# Side-chain replacements in a nanobody against an Aspergillus dehydratase

The site on this target, 4a-hydroxytetrahydrobiopterin dehydratase from Aspergillus, posed a problem of mixed chemistry. Its largely helical surface placed hydrophobic side chains beside acidic and basic ones, so a binder had to cover nonpolar area without stranding a charge away from water. The binder was a nanobody (VHH) of 113 residues. All structures and outcomes came from computational prediction, with no confirmation by experiment.

Target sequence: MASTNAAQWSEGTDHAEADPLLNTLLQQGWQLNDDANAIRKYFRFNTYTKVMDYANCIAIKSKRANHHSELTLKARSVTVLWTTHVPKGLSMKDLRMAEFCEMAAKEMVLAVEGGQEEECGPCGG

Starting nanobody sequence: EVQLVESGGGVVQPGGSLRLSCVASRITVSGRFMAWYRQTPGNQRDWLATIVSDDTTHYADSVKGRFTVSRDNAKNTVYLQMNSLRPEDTALYYCRDIAFDYWGQGTLVTVSS

Predicted starting complex, target first:
């Protein structure tokens, strides 16, 4: 498991505040990318309605926070990626938005606990 | 200043019904993710129901089929219709604007014979 000491923080990030939060998110299944400047998590849902409601909930919060993610939606999943472009790196905004994503998955739309990311792309043509 | 004010709580017998209201000021409820939670002493707030931007609704398993969330945009109000109430539904009920994290003060529901 990657240490929070490996994160590539956005300039100005308070490491004393950020490190415990990142450690918690990693324990919740978030993963740093190879450059350690983004965090990413796969969320599984039992229905497409839940997928779309989860994605819309994240989008609305993103607009109000003026901080936007990369979202990948599939029939039963949403993958969420947070990073900061200016200054480039992982920021407190990224961590707070990931925290919101956890709450939304547990308390509003009910993601499936312990779901694993599927590697299969679209089947057929 | 934004305020969410819950009302409609009270004492009701098992099997009874109550309708809770959440009136918003300084924001509009239209198009927002609004939710209902409840809390008993010493416990975390439990999510119950959410109404999303297009009025699609979601429910916790414990209340599905008994509770209905809705809104009236003209009155700037979100409702929780609670039917077939049980003693375990006794709690302080809260309204929340999810994305902005605004909470009401709560309204007490007591279900007892």
């Amino acid at each position: 498991m990657a240490s929070t000491n490996a994160a590539q923080w956005s300039e100005g990030t308070d490491h004393a505040e950020a490190d415990p939060l990142l450690n918690t998110l990693l324990q919740q299944g978030w993963q740093l990318n190879d450059d350690a400047n983004a965090i990413r998590k796969y969320f599984r849902f039992n229905t497409y309605t839940k997928v779309m409601d989860y994605a819309n909930c994240i989008a609305i919060k993103s607009k109000r926070a003026n901080h936007h993610s990369e979202l990948t939606l599939k029939a039963r999943s949403v993958t969420v990626l947070w990073t900061t472009h200016v200054p480039k790196g992982l920021s407190m905004k990224d961590l707070r938005m990931a925290e919101f994503c956890e709450m939304a998955a547990k308390e509003m739309v009910l993601a499936v606990e312990g779901g694993q990311e599927e590697e299969c792309g679209p089947c057929g043509g | 200043e934004v305020q969410l004010v819950e009302s409609g709580g009270g004492v009701v017998q098992p099997g009874g019904s109550l309708r809770l209201s959440c009136v918003a000021s300084r924001i509009t409820v239209s198009g927002r993710f609004m939710a209902w939670y409840r809390q008993t002493p010493g416990n975390q707030r439990d999510w119950l129901a959410t109404i999303v931007s297009d009025d699609t609704t979601h429910y916790a398993d414990s209340v599905k089929g008994r509770f209905t969330v809705s809104r009236d945009n003209a009155k700037n109000t979100v409702y929780l219709q609670m039917n077939s109430l049980r003693p375990e539904d006794t709690a302080l009920y809260y309204c929340r604007d999810i994305a902005f994290d605004y909470w009401g003060q709560g309204t007490l529901v007591t279900v007892s014979s």

Residues were numbered sequentially along each chain, without an antibody numbering scheme. In the starting model, F33 of the binder's CDR1 lay against target N56, C57 and I60, CDR2 faced target D53, and framework W47 covered target E107, M108 and L110. CDR3 reached target K61, R64, F100, M103 and M108. Every replacement was made in the binder and compared with the current lead, which was initially the starting design.

## R96N

As a variant of the current lead, R96N in CDR3 was predicted to be a weaker binder. The arginine had rested against target M103, whereas the asparagine variant could not be placed on the target with confidence. Asparagine is shorter and uncharged, so the loss of reach, of charge or of both may have been responsible.

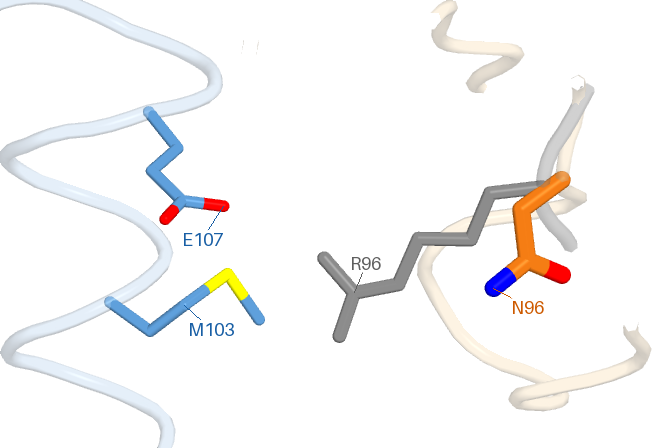
R96N is shown with target M103 and E107, with the old side chain in gray, the new one in orange and target residues in blue. Here and below, any dashes link polar atoms that lie close in one sampled model; the text follows the consensus of the predictions, so the two can differ.

## T50L

The computed outcome of T50L in CDR2 was a loss of binding. The threonine had only grazed target M108, and the variant gave no reliable model of the complex. Leucine is ordinarily a good partner for methionine, but this position may not have accommodated a larger, wholly nonpolar group.

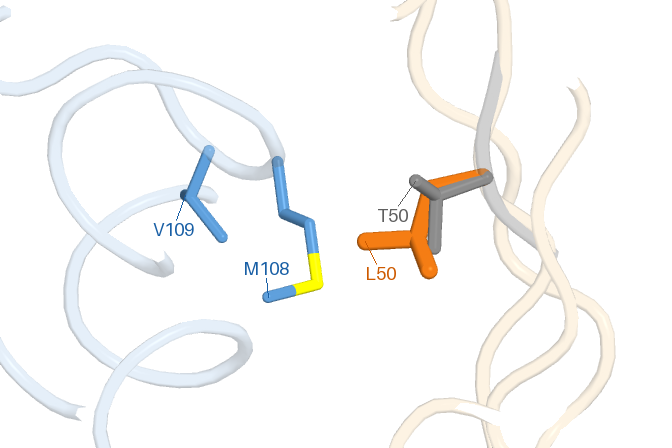
T50L is laid onto the earlier design's pose, with target M108 and V109.

## V52K

V52K, also in CDR2, was expected to come out behind the current lead. The valine had packed against target D53, and with lysine the binding mode became uncertain. Although lysine can pair with aspartate, no such pair was established. A compact side chain may have fitted better than a long, flexible one that is costly to remove from water.

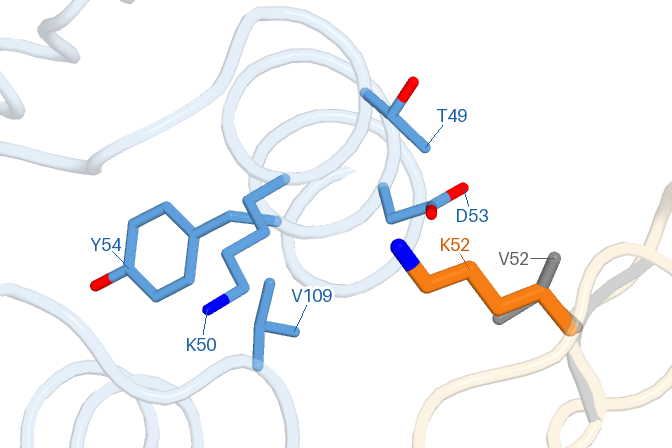
V52K is superimposed on the earlier design's pose, with target T49, K50, D53, Y54 and V109.

## T50V

Predicted binding was impaired in the T50V variant. The marginal contact of threonine with target M108 again gave way to an uncertain placement. Valine has nearly the shape of threonine, with a methyl in place of the hydroxyl, so bulk alone could not account for the results at this position. The hydroxyl may have mattered, although it made no identified hydrogen bond to the target.

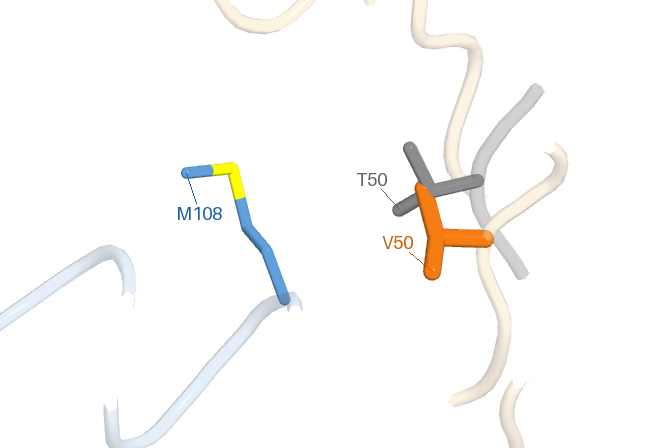
T50V is shown with target M108.

## T50E

Relative to the current lead, T50E was modelled as a weaker binder, and its position on the target was unresolved. Glutamate brought extra length and a negative charge to a position bordering nonpolar target M108. Together, the replacements here suggested a preference for a small, neutral, polar residue, though the slight contact of threonine did little to explain it. The starting design remained the lead.

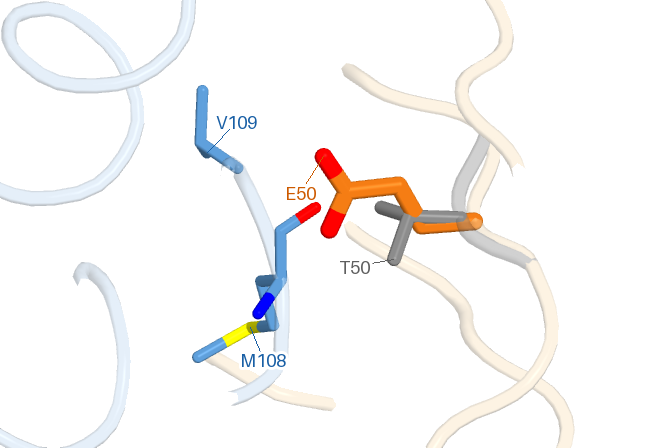
T50E is laid onto the earlier design's pose, with target M108 and V109.

## Y59K

The predicted outcome of Y59K in CDR2 was a gain in binding. Tyrosine and lysine each only brushed target L110, so the position's own contacts did not explain the gain. The neighboring binder residue H58, however, began to pack against target V109, which suggested an indirect effect through a small adjustment of the loop. Y59K was carried forward.

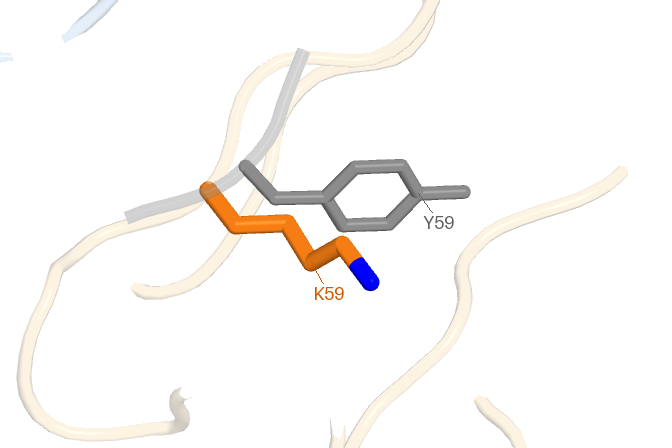
Y59K is shown alone, with no target residue close enough to be drawn.

## A99V

A99V in CDR3 was expected to come out ahead of the current lead. Both alanine and valine packed against target I60 and K61 and formed a backbone hydrogen bond to K61. With the partners unchanged, the added methyl groups plausibly gave a closer fit against the isoleucine and the aliphatic stem of the lysine. The current lead became Y59K+A99V.

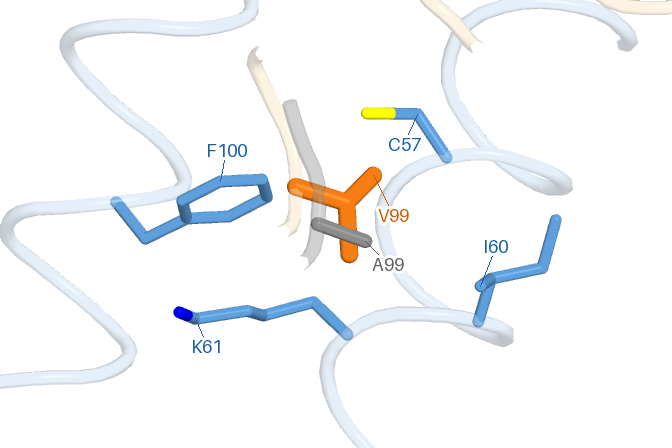
A99V is shown with target C57, I60, K61 and F100.

## H58Y

Modelled binding was essentially unchanged in the H58Y variant. This CDR2 histidine had formed a hydrogen bond to target D53 and lain against target M108 and V109. Tyrosine kept these interactions and added packing against target K50 and D53. Elsewhere, binder W47 lost its contact with target M108, and a salt bridge present in the lead between binder R96 and target E107 disappeared. The gains and losses may have cancelled, and H58 was retained.

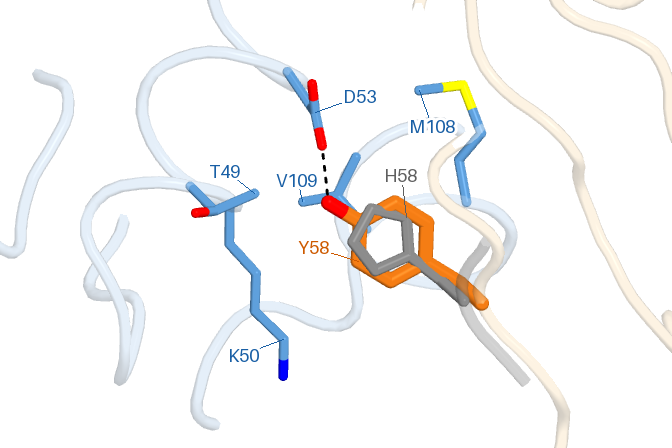
H58Y is shown with target T49, K50, D53, M108 and V109.

## R96V

As a variant of the current lead, R96V was computed to be a weaker binder. The salt bridge from arginine to target E107 was removed, and valine made no persistent contact with the target. A short hydrocarbon side chain could neither pair with the carboxylate nor, apparently, reach the nearby nonpolar surface.

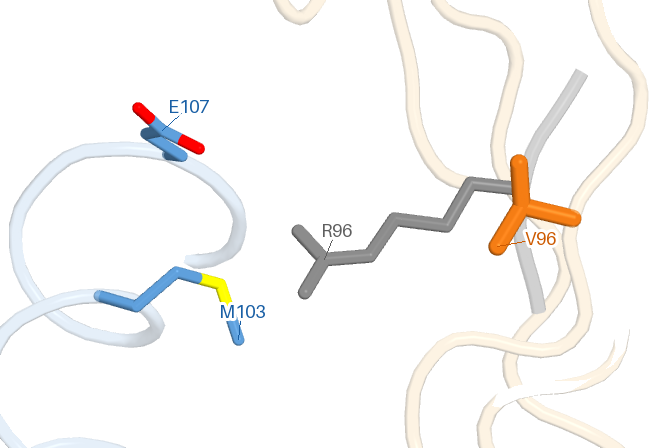
R96V is shown with target M103 and E107.

## R96E

The predicted outcome of R96E was a large loss of binding, and the complex could no longer be modelled reliably. The replacement put a negative charge where arginine had paired with target E107, probably turning attraction into repulsion. With the asparagine and valine results, this pointed to a need for a long, positively charged side chain.

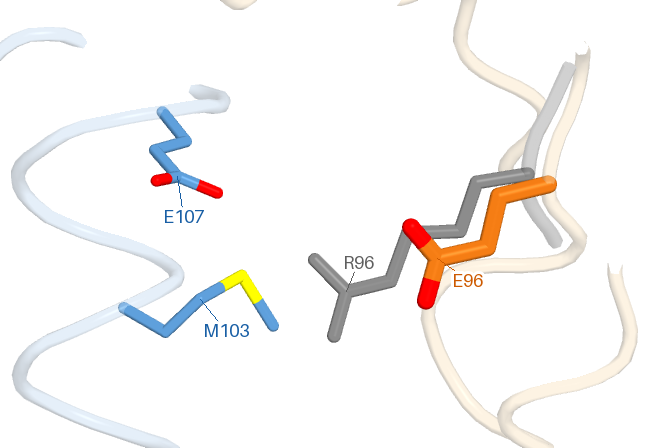
R96E is shown with target M103 and E107.

## F33I

F33I in CDR1 was expected to fall far behind the current lead. The phenylalanine had spanned target N56, C57, I60 and M108, bridging two helical segments, while the isoleucine variant had no dependable binding mode. Hydrophobicity alone thus seemed insufficient, and the broad, flat ring was probably needed to cover this patch.

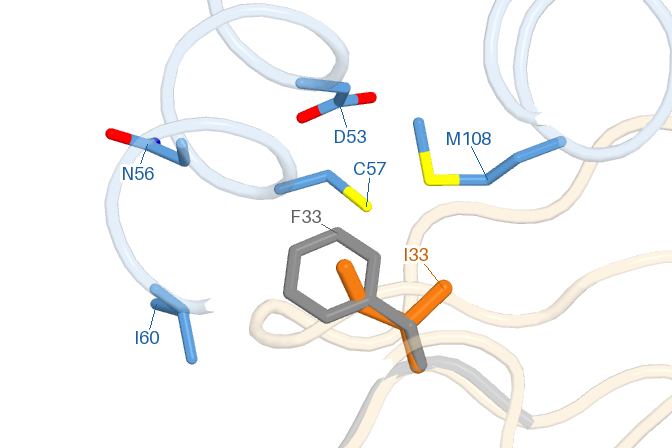
F33I is superimposed on the earlier design's pose, with target D53, N56, C57, I60 and M108.

## H58F

Computed binding was severely impaired in the H58F variant. Histidine had combined a hydrogen bond to target D53 with packing on target M108 and V109, and with phenylalanine the placement became uncertain. Phenylalanine differs from the tolerated tyrosine only in lacking the hydroxyl. The position therefore appeared to need a polar group that could satisfy D53.

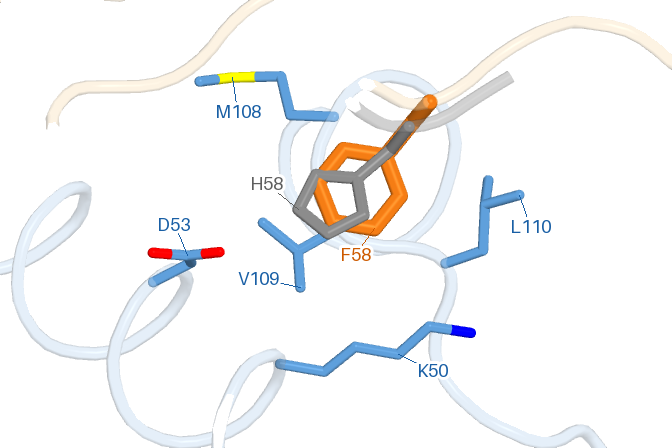
H58F is shown with target K50, D53, M108, V109 and L110.

## T56Y

Compared with the current lead, T56Y in CDR2 was predicted to be a much weaker binder. The threonine had lightly touched target T49 and D53, and tyrosine packed against T49. A close approach of like charges, between binder D54 and target D53, also disappeared. These seemingly favorable changes did not explain the loss, although the large ring may have displaced the loop.

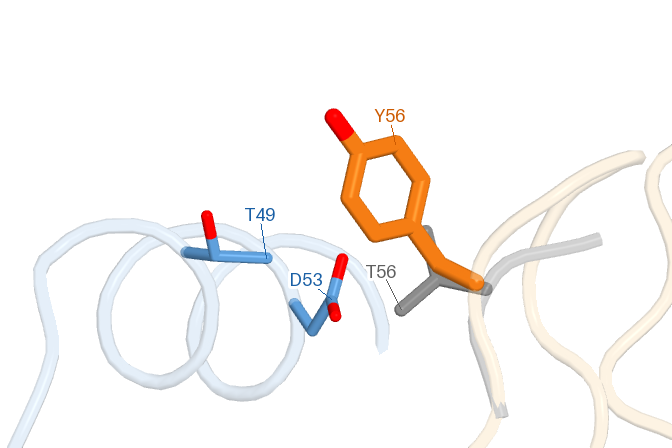
T56Y is shown with target T49 and D53.

## I98T

The modelled outcome of I98T in CDR3 was a loss of binding. Isoleucine had packed against target F100, M103 and M108, but threonine reached only M108. Binder F33 also lost its contact with target N56, and the bridge from binder R96 to target E107 was broken. A smaller, polar residue probably left this hydrophobic patch underfilled and loosened the surrounding interface.

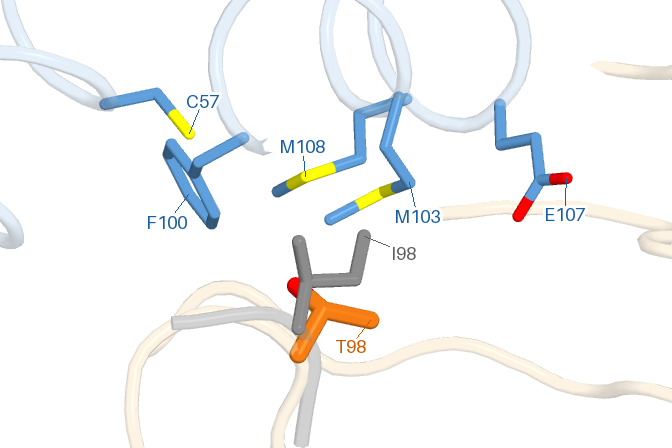
I98T is shown with target C57, F100, M103, E107 and M108.

## I98F

I98F was expected to come out ahead of the current lead. Phenylalanine kept the contacts of isoleucine with target F100, M103 and M108 and extended to target C57, A104 and E107. The order of threonine, isoleucine and phenylalanine suggested that the patch rewarded more complete nonpolar coverage. I98F was carried forward alongside Y59K+A99V.

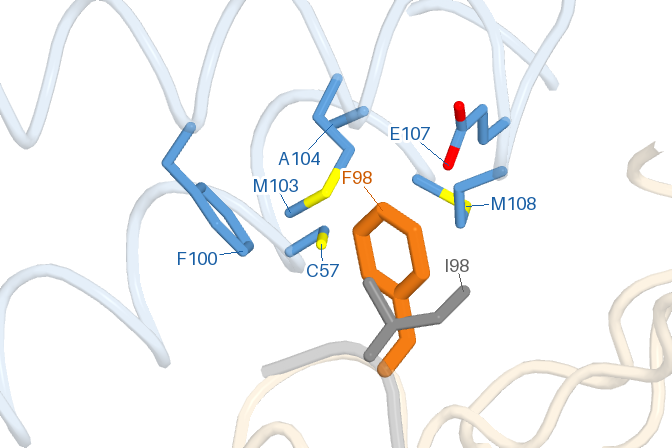
I98F is shown with target C57, F100, M103, A104, E107 and M108.

## V99F

Predicted binding was impaired in the V99F variant. Phenylalanine kept the packing of valine against target I60 and K61 and added target C57, R64 and F100, but the backbone hydrogen bond to K61 was lost. Binder R96 lost both target M103 and its salt bridge to E107, and the binder's own F100 left target R64. Binder H58 gained packing on target D53, while binder R32 came close to the like-charged target R64. The ring was probably too large and shifted CDR3 at the expense of established interactions, so valine was retained.

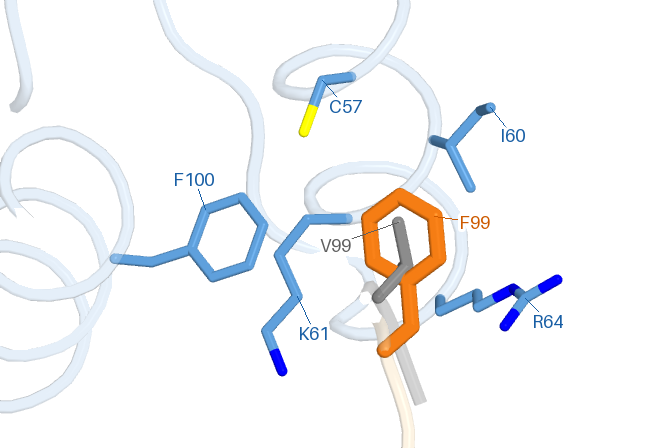
V99F is shown with target C57, I60, K61, R64 and F100.

## Y59K+I98F+A99V

The best design overall combined Y59K+I98F+A99V. It was predicted to bind far better than the starting nanobody, and its modelled interface was of moderate confidence.

Final nanobody sequence: EVQLVESGGGVVQPGGSLRLSCVASRITVSGRFMAWYRQTPGNQRDWLATIVSDDTTHKADSVKGRFTVSRDNAKNTVYLQMNSLRPEDTALYYCRDFVFDYWGQGTLVTVSS

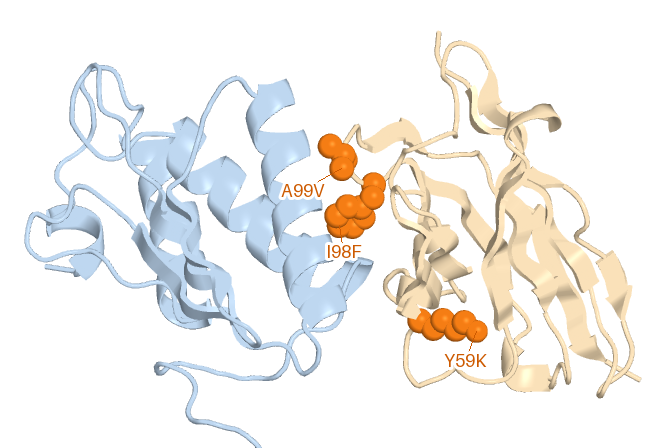
The whole final complex is shown with the target in pale blue, the binder in pale orange and the side chains that differ from the start as orange spheres.

## What the target wanted from a binder

The predictions favored a well-filled hydrophobic center, with phenylalanine at binder position 98 against target F100, M103, A104 and M108, and another at position 33 across target N56, C57, I60 and M108. Position 99 suited a modest nonpolar side chain, valine, that preserved the backbone hydrogen bond to target K61.

The target's acidic residues called for specific partners. Target E107 favored arginine at binder position 96, and in the final model it also formed hydrogen bonds with framework Y37 and, through its backbone, W47, neither of which was varied. Target D53 favored a hydrogen-bonding ring, histidine or tyrosine, at position 58. Elsewhere in CDR2, the compact T50, V52 and T56 outperformed every replacement tried, and lysine at position 59 helped for reasons that remained unclear.

The predictions argued against removing or reversing the charge at binder position 96, putting a purely nonpolar ring at 58, shrinking the side chains at 33 or 98, and placing a bulky ring at 56 or 99. Added contacts were not favored when they came at the cost of the interface's hydrogen bonds and salt bridge.